The target was a WGR domain-containing protein from Streptomyces: MKLLVEIEGQTHPLNRVFWVRYAPSGCAVGSLMGEHAASPEQAHKEFTSRQRDRERELRQGYRHELVTKEQWQTTVRPCFTGNCEHAAAA

The starting antibody Fv, numbered sequentially along each chain: VH: EVQLVQSGAEVKKPGSSVKVSCKASGGTFENYAISWVRQAPGQGLEWMGVIIYIVDETNYAQKFQGRVTITADESTSTAYMELSSLRSEDTAVYYCARRKAKYIDKLKIDYWGQGTLVTVSS VL: NFMLTQPHSVSESPGKTVTISCTRSSGSIGSNDVQWYQQRPGSAPTTVIYDNSKRFSGVPDRFSGSIDSSSNSASLTISGLKTEDEADYYCQSYDMNKMIMVFGGGTKLTVL

Predicted starting complex, target first:
């Protein structure tokens, strides 16, 4: 039995989607296989292990969202290849 | 435990191509990033490229761009590295190396294949 | 891209402690995790340390890894040195912006 998630009105197995960590600028700065977390909070924990650091990052505007393979290729990959429009991290 | 088993040693002439295979066992191939790393005699480790097939991503070291092709066959759990226009300085042991694909963007290695010696001589 | 610089060789006596350095040329050592690999003559490398300081399965606790922001470097420390520790050691990191691996040049450890 596979865990399922809905993205943009379509159902996906969790092992075929990706958690993406976004900096406050909107730039993707981390990517995790979807099966390793069942919620944004669990995904955040996989990137940032200490609770105090996670609380600070939430105040700063870090976000963790599921994306499809197509969304990863079109909106996430550019940040990992230096081809995105986001400001450089300060 | 995952094992990476590579194809056997090859002797090649300059100008030819070589294709080394790397078969993964003990886990699903879909969840791995496979890197290729070579080592010339008496030299250090040199990264050649990576395939992350779940997102259809390949990337090659600039030195090998245009000569190397890394592919994967999901049905056989096998990755391939092909290096063309071989020269004597391409004589090396070629390793495949994998990482458990928890993080797509963190390139590190958990397990190494046994290595494949490719000798390029006239 | 950045480079990782290691000493070419180090040596020490059995029972002593050795530290192998790995200095990052640009950007912070803390930006990307550092791995350490051991390679004995004639063998494939094996993973010793991952994520800066974590020991891979089966690695003795006398192996430790650390990073130091002030020197912009990583270190592999081997205490209680044994003759079987004689090997080449490579540090490795990655560059998220280009999806590439970066290896240090390697350090030959001799146990005298």
């Amino acid at each position: 039995m596979k865990l399922l998630v809905e993205i943009e009105g379509q159902t996906h197995p969790l092992n075929r989607v990706f958690w993406v960590r976004y900096a406050p600028s909107g730039c993707a700065v981390g990517s995790l296989m979807g099966e390793h977390a069942a919620s944004p909070e669990q995904a955040h924990k996989e990137f940032t292990s200490r609770q105090r650091d996670r609380e600070r990052e939430l105040r700063q505007g870090y976000r963790h969202e599921l994306v499809t393979k197509e969304q990863w290729q079109t909106t996430v990959r550019p940040c990992f290849t230096g081809n995105c429009e986001h400001a450089a991290a300060a | 435990e995952v094992q990476l088993v590579q194809s056997g040693a090859e002797v090649k002439k300059p100008g030819s191509s070589v294709k080394v295979s790397c078969k993964a066992s003990g886990g699903t191939f879909e969840n791995y990033a496979i890197s290729w790393v070579r080592q010339a005699p008496g030299q250090g480790l040199e990264w050649m490229g990576v395939i992350i097939y779940i997102v259809d991503e390949t990337n090659y070291a600039q030195k090998f761009q245009g000569r190397v092709t890394i592919t994967a066959d999901e049905s056989t759990s096998t990755a391939y590295m092909e290096l063309s226009s071989l020269r004597s300085e391409d004589t090396a042991v070629y390793y495949c190396a994998r990482r458990k694909a928890k993080y797509i963007d963190k390139l590190k290695i958990d397990y190494w294949g046994q290595g494949t010696l490719v000798t390029v001589s006239s | 891209n950045f480079m990782l610089t290691q000493p070419h060789s180090v040596s020490e006596s059995p029972g002593k402690t050795v530290t192998i350095s790995c200095t990052r040329s640009s950007g912070s050592i803390g930006s990307n995790d550092v791995q350490w690999y051991q390679q004995r003559p004639g063998s494939a490398p094996t993973t010793v340390i991952y994520d800066n300081s974590k020991r891979f399965s089966g690695v003795p606790d006398r192996f430790s890894g650390s990073i130091d922001s002030s020197s912009n470097s990583a270190s592999l420390t081997i205490s209680g040195l044994k003759t079987e520790d004689e090997a080449d050691y490579y540090c490795q990191s990655y560059d998220m912006n280009k999806m590439i691996m970066v290896f240090g040049g390697g350090t030959k450890l001799t146990v005298l």

All structures and binding effects here were predicted from computer models, not measured.

The first variant, VH I104P, gave a predicted loss of affinity against the starting design. In CDR-H3, the isoleucine had rested against target F18, S31, M33 and W72 and shared a backbone hydrogen bond with S31. The proline variant could not be placed reliably, so its contacts were unknown. Proline has no backbone NH and restricts loop shape, which may have disrupted pairing with the target strand. The start remained the working design.

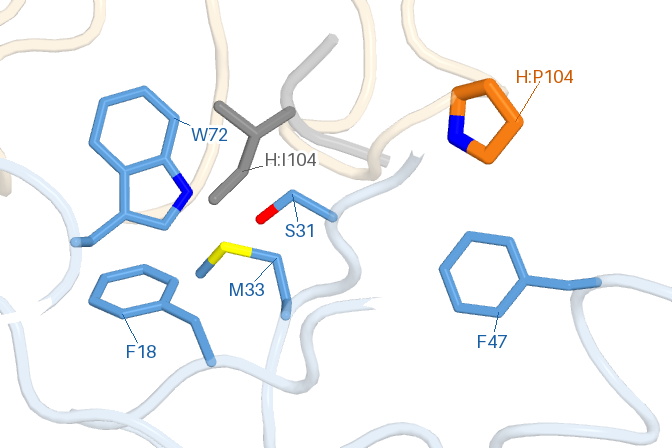
VH I104P laid onto the earlier design's pose near target F18, S31, M33 and W72, with the old side chain gray, the new one orange and target residues blue. Dashes in these pictures mark polar contacts in a single prediction; the description keeps to bonds found in a majority of the models.

With VL N97M, in CDR-L3, predicted affinity stayed about level. The asparagine had only grazed target residues C79 to G82, whereas methionine lay against F80 and made a backbone hydrogen bond with T81. The closer contact brought no clear benefit, and the replacement was not kept.

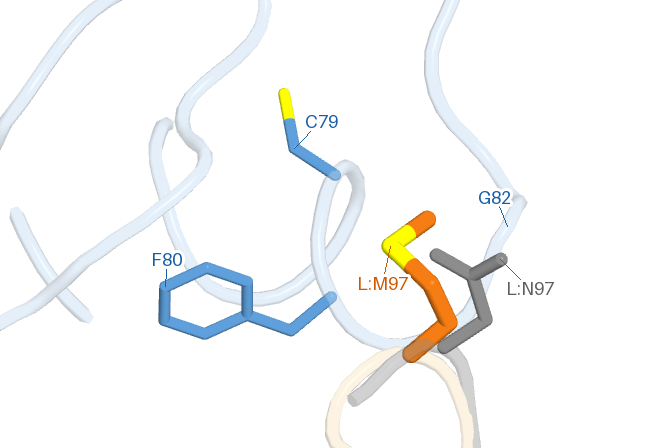
VL N97M beside target C79, F80 and G82.

VH D105N, in CDR-H3, left modelled binding flat. Aspartate had touched target G30 and F80 and hydrogen-bonded to the S31 backbone, while asparagine kept only the F80 contact. This suggested that neither the charge nor that bond was essential, at least with a polar residue of similar shape. Aspartate stayed.

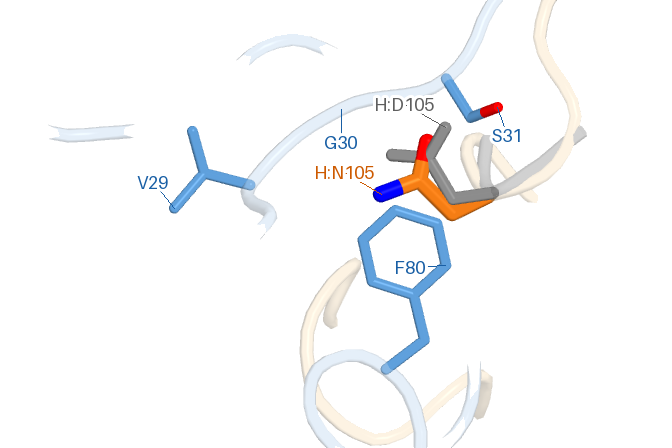
VH D105N with target V29, G30, S31 and F80.

Binding after VH E57F was predicted to be much stronger. The CDR-H2 glutamate had lain against target R77 and formed a salt bridge with it. Phenylalanine instead packed against W72, R77 and T81, all in helical parts of the target. An aromatic ring can cover both tryptophan and the long arginine side chain, which plausibly outweighed the lost charge pair. New hydrogen bonds also appeared from the VH V55 and D56 backbones to target R77, and from VH Y103 to target E46. This became the working design.

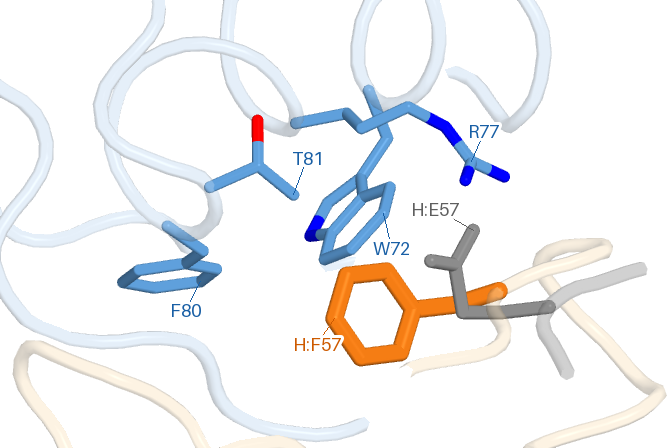
VH E57F among target W72, R77, F80 and T81.

The VH Y103A variant lost predicted affinity. This CDR-H3 tyrosine had pressed against target L32, E46 and F47, hydrogen-bonding to both the backbone and side chain of E46. Alanine hardly reached target S31 and L32. VH I54 also lost its packing with target M33, as did VH K102 with target L32, so the ring may have helped seat other residues too. Tyrosine was retained.

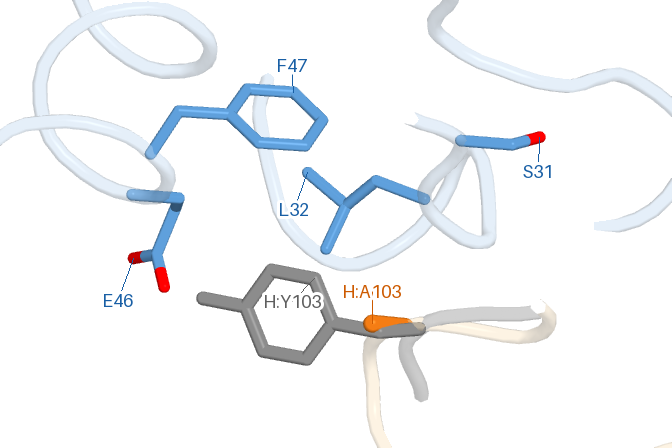
VH Y103A facing target S31, L32, E46 and F47.

With VL M96S, predicted affinity improved over the working design. The CDR-L3 methionine had made only glancing contact with target V29 and F80, and serine merely brushed F80, so the contacts did not explain the gain. A small polar residue may simply have suited the loop better. The replacement was carried forward alongside VH E57F.

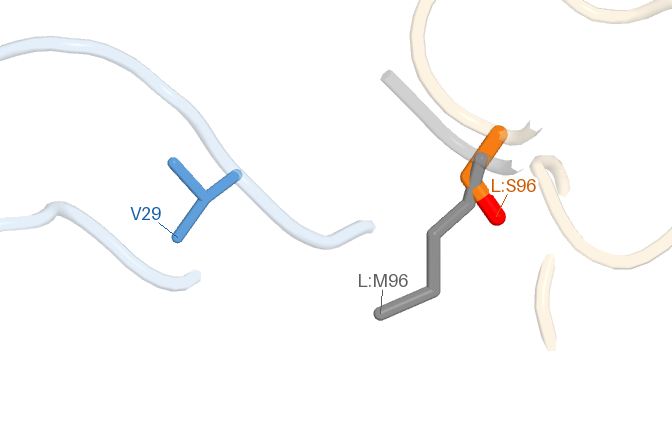
VL M96S near target V29.

VL N97R made little difference to computed binding. Asparagine had just skimmed target F80, while the longer arginine reached the backbone of target A89 with a hydrogen bond. That residue lies near the chain's end, where flexibility could make such a bond worth little. The working design kept asparagine.

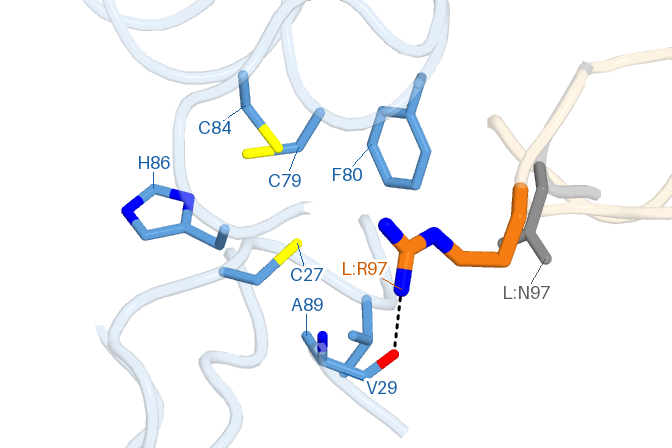
VL N97R with target residues including F80, C84, H86 and A89.

Binding after the combined VH replacements A101P, Y103D and D105P was predicted to be weaker. VH P101 settled against target M33, which alanine had scarcely reached. VH D103 kept contact with target F47 and bonded to the S31 backbone, but lost tyrosine's contacts with L32 and E46. VH P105 touched target S31 and F80, without aspartate's G30 contact or hydrogen bond. A negative charge near target E46 and added prolines in CDR-H3 were both plausible liabilities, but their effects could not be separated. None was kept.

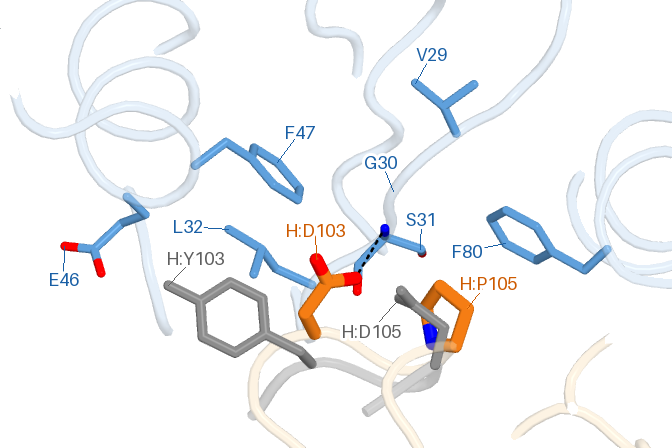
VH Y103D and D105P with target G30, S31, L32, E46, F47 and F80.

The VH Y103N variant gave a large predicted loss of affinity. Asparagine made only faint contact with target S31, L32 and F47, giving up tyrosine's packing and its hydrogen bonds to target E46. Taken with the alanine result, this suggested that the site needed a large ring's reach and surface, which a short polar group could not supply. Tyrosine stayed.

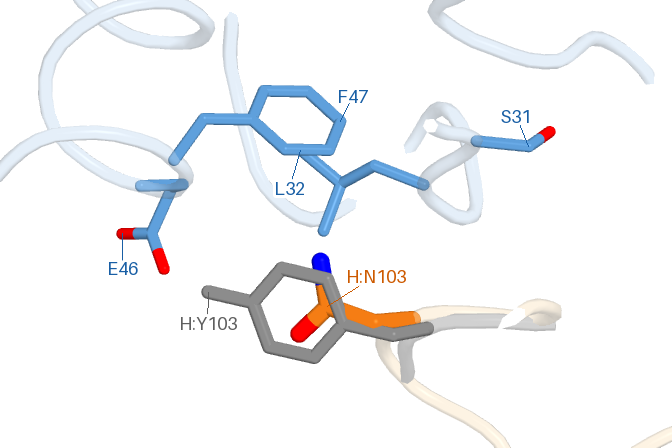
VH Y103N beside target S31, L32, E46 and F47.

With VH N31Y, D56N and F57Y together, predicted affinity fell far below that of the working design. In CDR-H1, tyrosine turned slight contacts with target M33 and E35 into packing against M33 and a hydrogen bond to N15. VH N56 lost the salt bridge to target K69, though its backbone bonded to target R77. VH Y57 still met target W72 and R77 and added F80. The lost charge pair or a poorly accommodated hydroxyl might have been responsible, but no replacement was tested alone. All three were dropped.

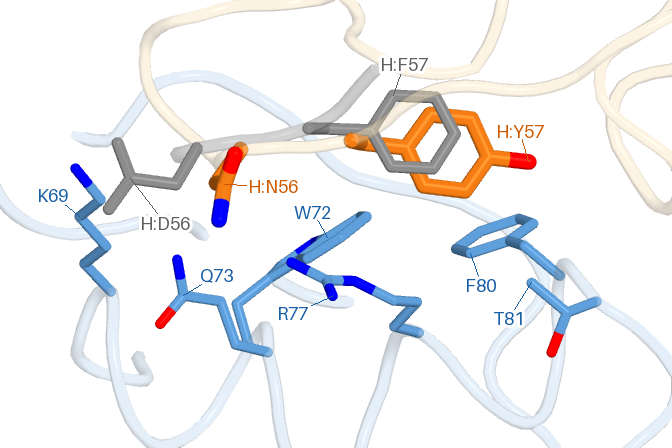
VH F57Y and D56N with target K69, W72, Q73, R77 and F80.

VH D56E left expected binding roughly where it was. Glutamate preserved the salt bridge from CDR-H2 to target K69, lay along that lysine, and added a hydrogen bond to target Q73 and another from its backbone to target R77. The cost of ordering a longer side chain may have offset these additions. Either acid appeared to serve, and aspartate was retained.

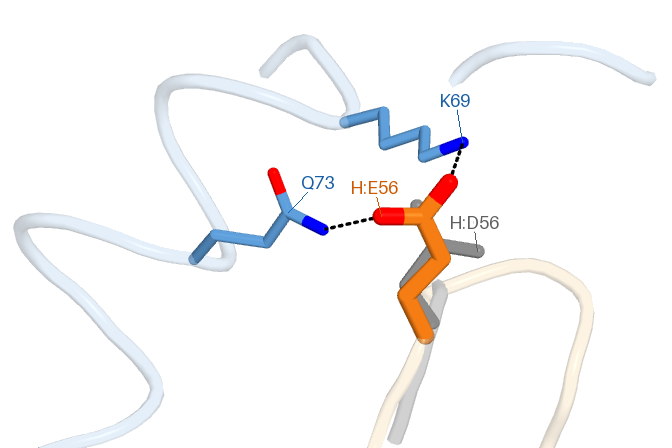
VH D56E next to target K69 and Q73.

Binding after VH I104H was predicted to be essentially unchanged. Histidine kept the contacts with target F18, S31 and M33, traded W72 for L32, and added a hydrogen bond to S31. It also preserved the backbone pairing with target S31. Set beside the proline result, this suggested that backbone geometry mattered more here than the exact side chain. Isoleucine stayed.

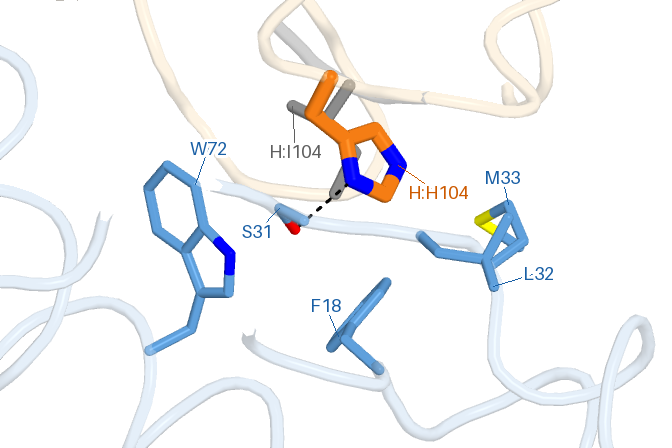
VH I104H among target F18, S31, L32, M33 and W72.

The VH F57I variant showed a predicted drop in affinity. Phenylalanine had covered target W72 and R77, but isoleucine held only W72. Its neighbours shifted too: VH I54 moved from target F18 to N15 and R16, and VH V55 lost target W72, while VL K98 gained a backbone hydrogen bond with target F80. Hydrophobicity alone seemed insufficient, perhaps because a branched side chain could not span the same surface as a flat ring. Phenylalanine was kept.

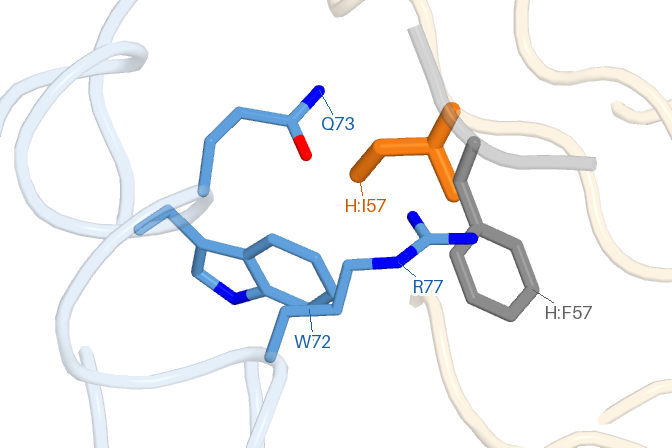
VH F57I beside target W72, Q73 and R77.

With VH A101Y, predicted affinity held about steady. Tyrosine packed against target M33, where alanine had made only marginal contact. The position evidently had room for a large residue, but reaching the methionine was not enough in itself to help. The working design did not change.

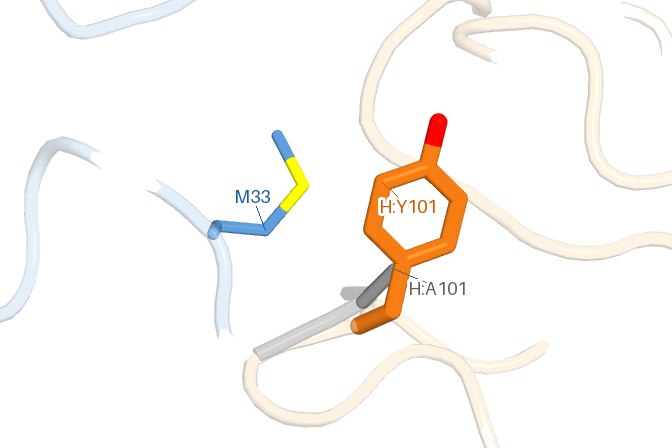
VH A101Y near target M33.

VH D105I brought modelled binding down. Isoleucine maintained the contacts with target G30 and F80 but lost the hydrogen bond to the S31 backbone. Since asparagine had lost that bond without a penalty, a likelier cause was the branched, nonpolar side chain sitting beside the target's polar backbone. Aspartate remained.

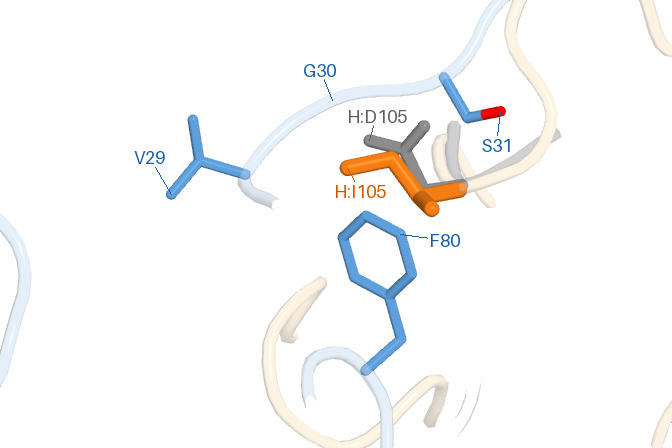
VH D105I with target V29, G30, S31 and F80.

Binding after VH T28I, VH A101I and VL K98G together was predicted to improve. VH position 28, in CDR-H1, had no consistent contact with the target before or after. VH I101 packed against target M33, which alanine had only grazed. VL G98 formed a backbone hydrogen bond with target F80, where lysine had made just a light contact in the working design. Isoleucine may have suited the nonpolar methionine, and glycine may have eased the approach of CDR-L3, but no single replacement could be credited. All three entered the working design.

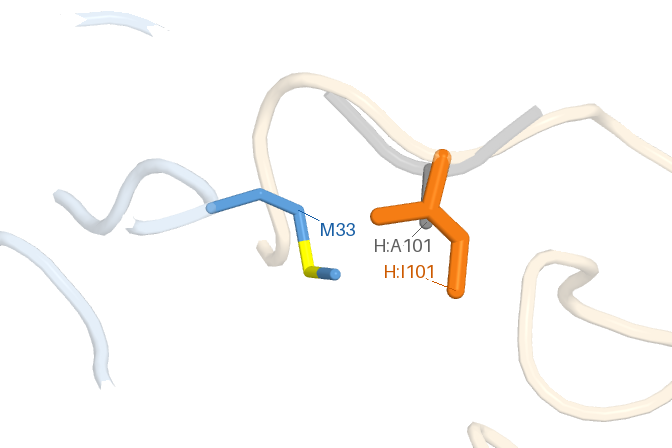
VH A101I next to target M33.

The VH I54V variant came out about even in predicted affinity. Valine kept the CDR-H2 contacts with target F18 and M33, although the backbone hydrogen bond to target K69 disappeared. A slightly smaller branched side chain apparently covered this nonpolar patch adequately. The replacement was not adopted.

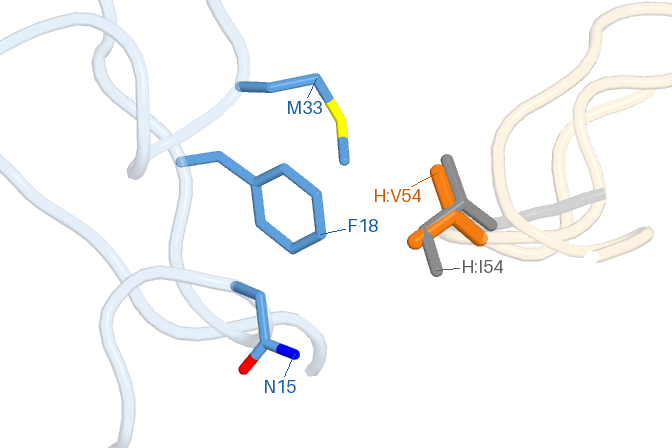
VH I54V with target N15, F18 and M33.

The best design overall carried VH T28I, E57F and A101I with VL M96S and K98G. Its interface was modelled with confidence, and it was predicted to bind far better than the start.

Its sequence was: VH: EVQLVQSGAEVKKPGSSVKVSCKASGGIFENYAISWVRQAPGQGLEWMGVIIYIVDFTNYAQKFQGRVTITADESTSTAYMELSSLRSEDTAVYYCARRKIKYIDKLKIDYWGQGTLVTVSS VL: NFMLTQPHSVSESPGKTVTISCTRSSGSIGSNDVQWYQQRPGSAPTTVIYDNSKRFSGVPDRFSGSIDSSSNSASLTISGLKTEDEADYYCQSYDSNGMIMVFGGGTKLTVL

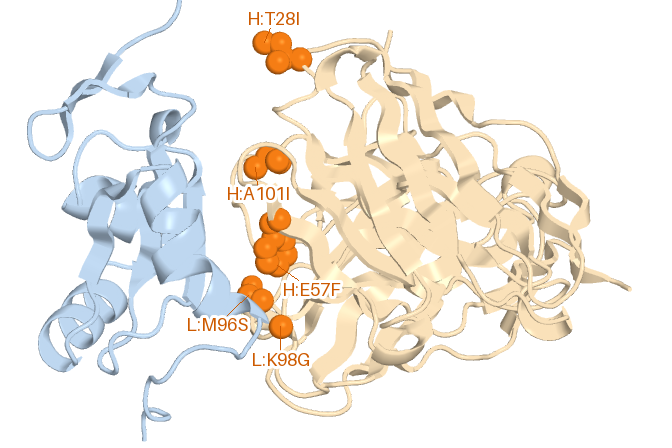
The whole final complex, with the target pale blue, the binder pale orange and side chains that differ from the start as orange spheres.

For this target, the predictions favored two aromatic anchors: phenylalanine at VH 57 against target W72, R77 and T81, and tyrosine at VH 103 against target L32, E46 and F47. The preferred models also paired the backbones of VH K102 and I104 with the target strand at M33 and S31, with the lysine forming a salt bridge to target E46. Isoleucine or histidine served at VH 104, and aspartate or asparagine at VH 105. In CDR-H2, branched nonpolar residues at VH 54 and 55 covered target F18, M33 and W72, and either acid at VH 56 paired with target K69.

Around that core, the predictions favored serine over methionine at VL 96, and supported isoleucines at VH 28 and 101 with glycine at VL 98 only as a set. They argued against proline at VH 104, short side chains at VH 103, isoleucine at VH 105, and glutamate or isoleucine at VH 57. Extra contacts at the edge, such as those from VL 97, brought no clear predicted gain.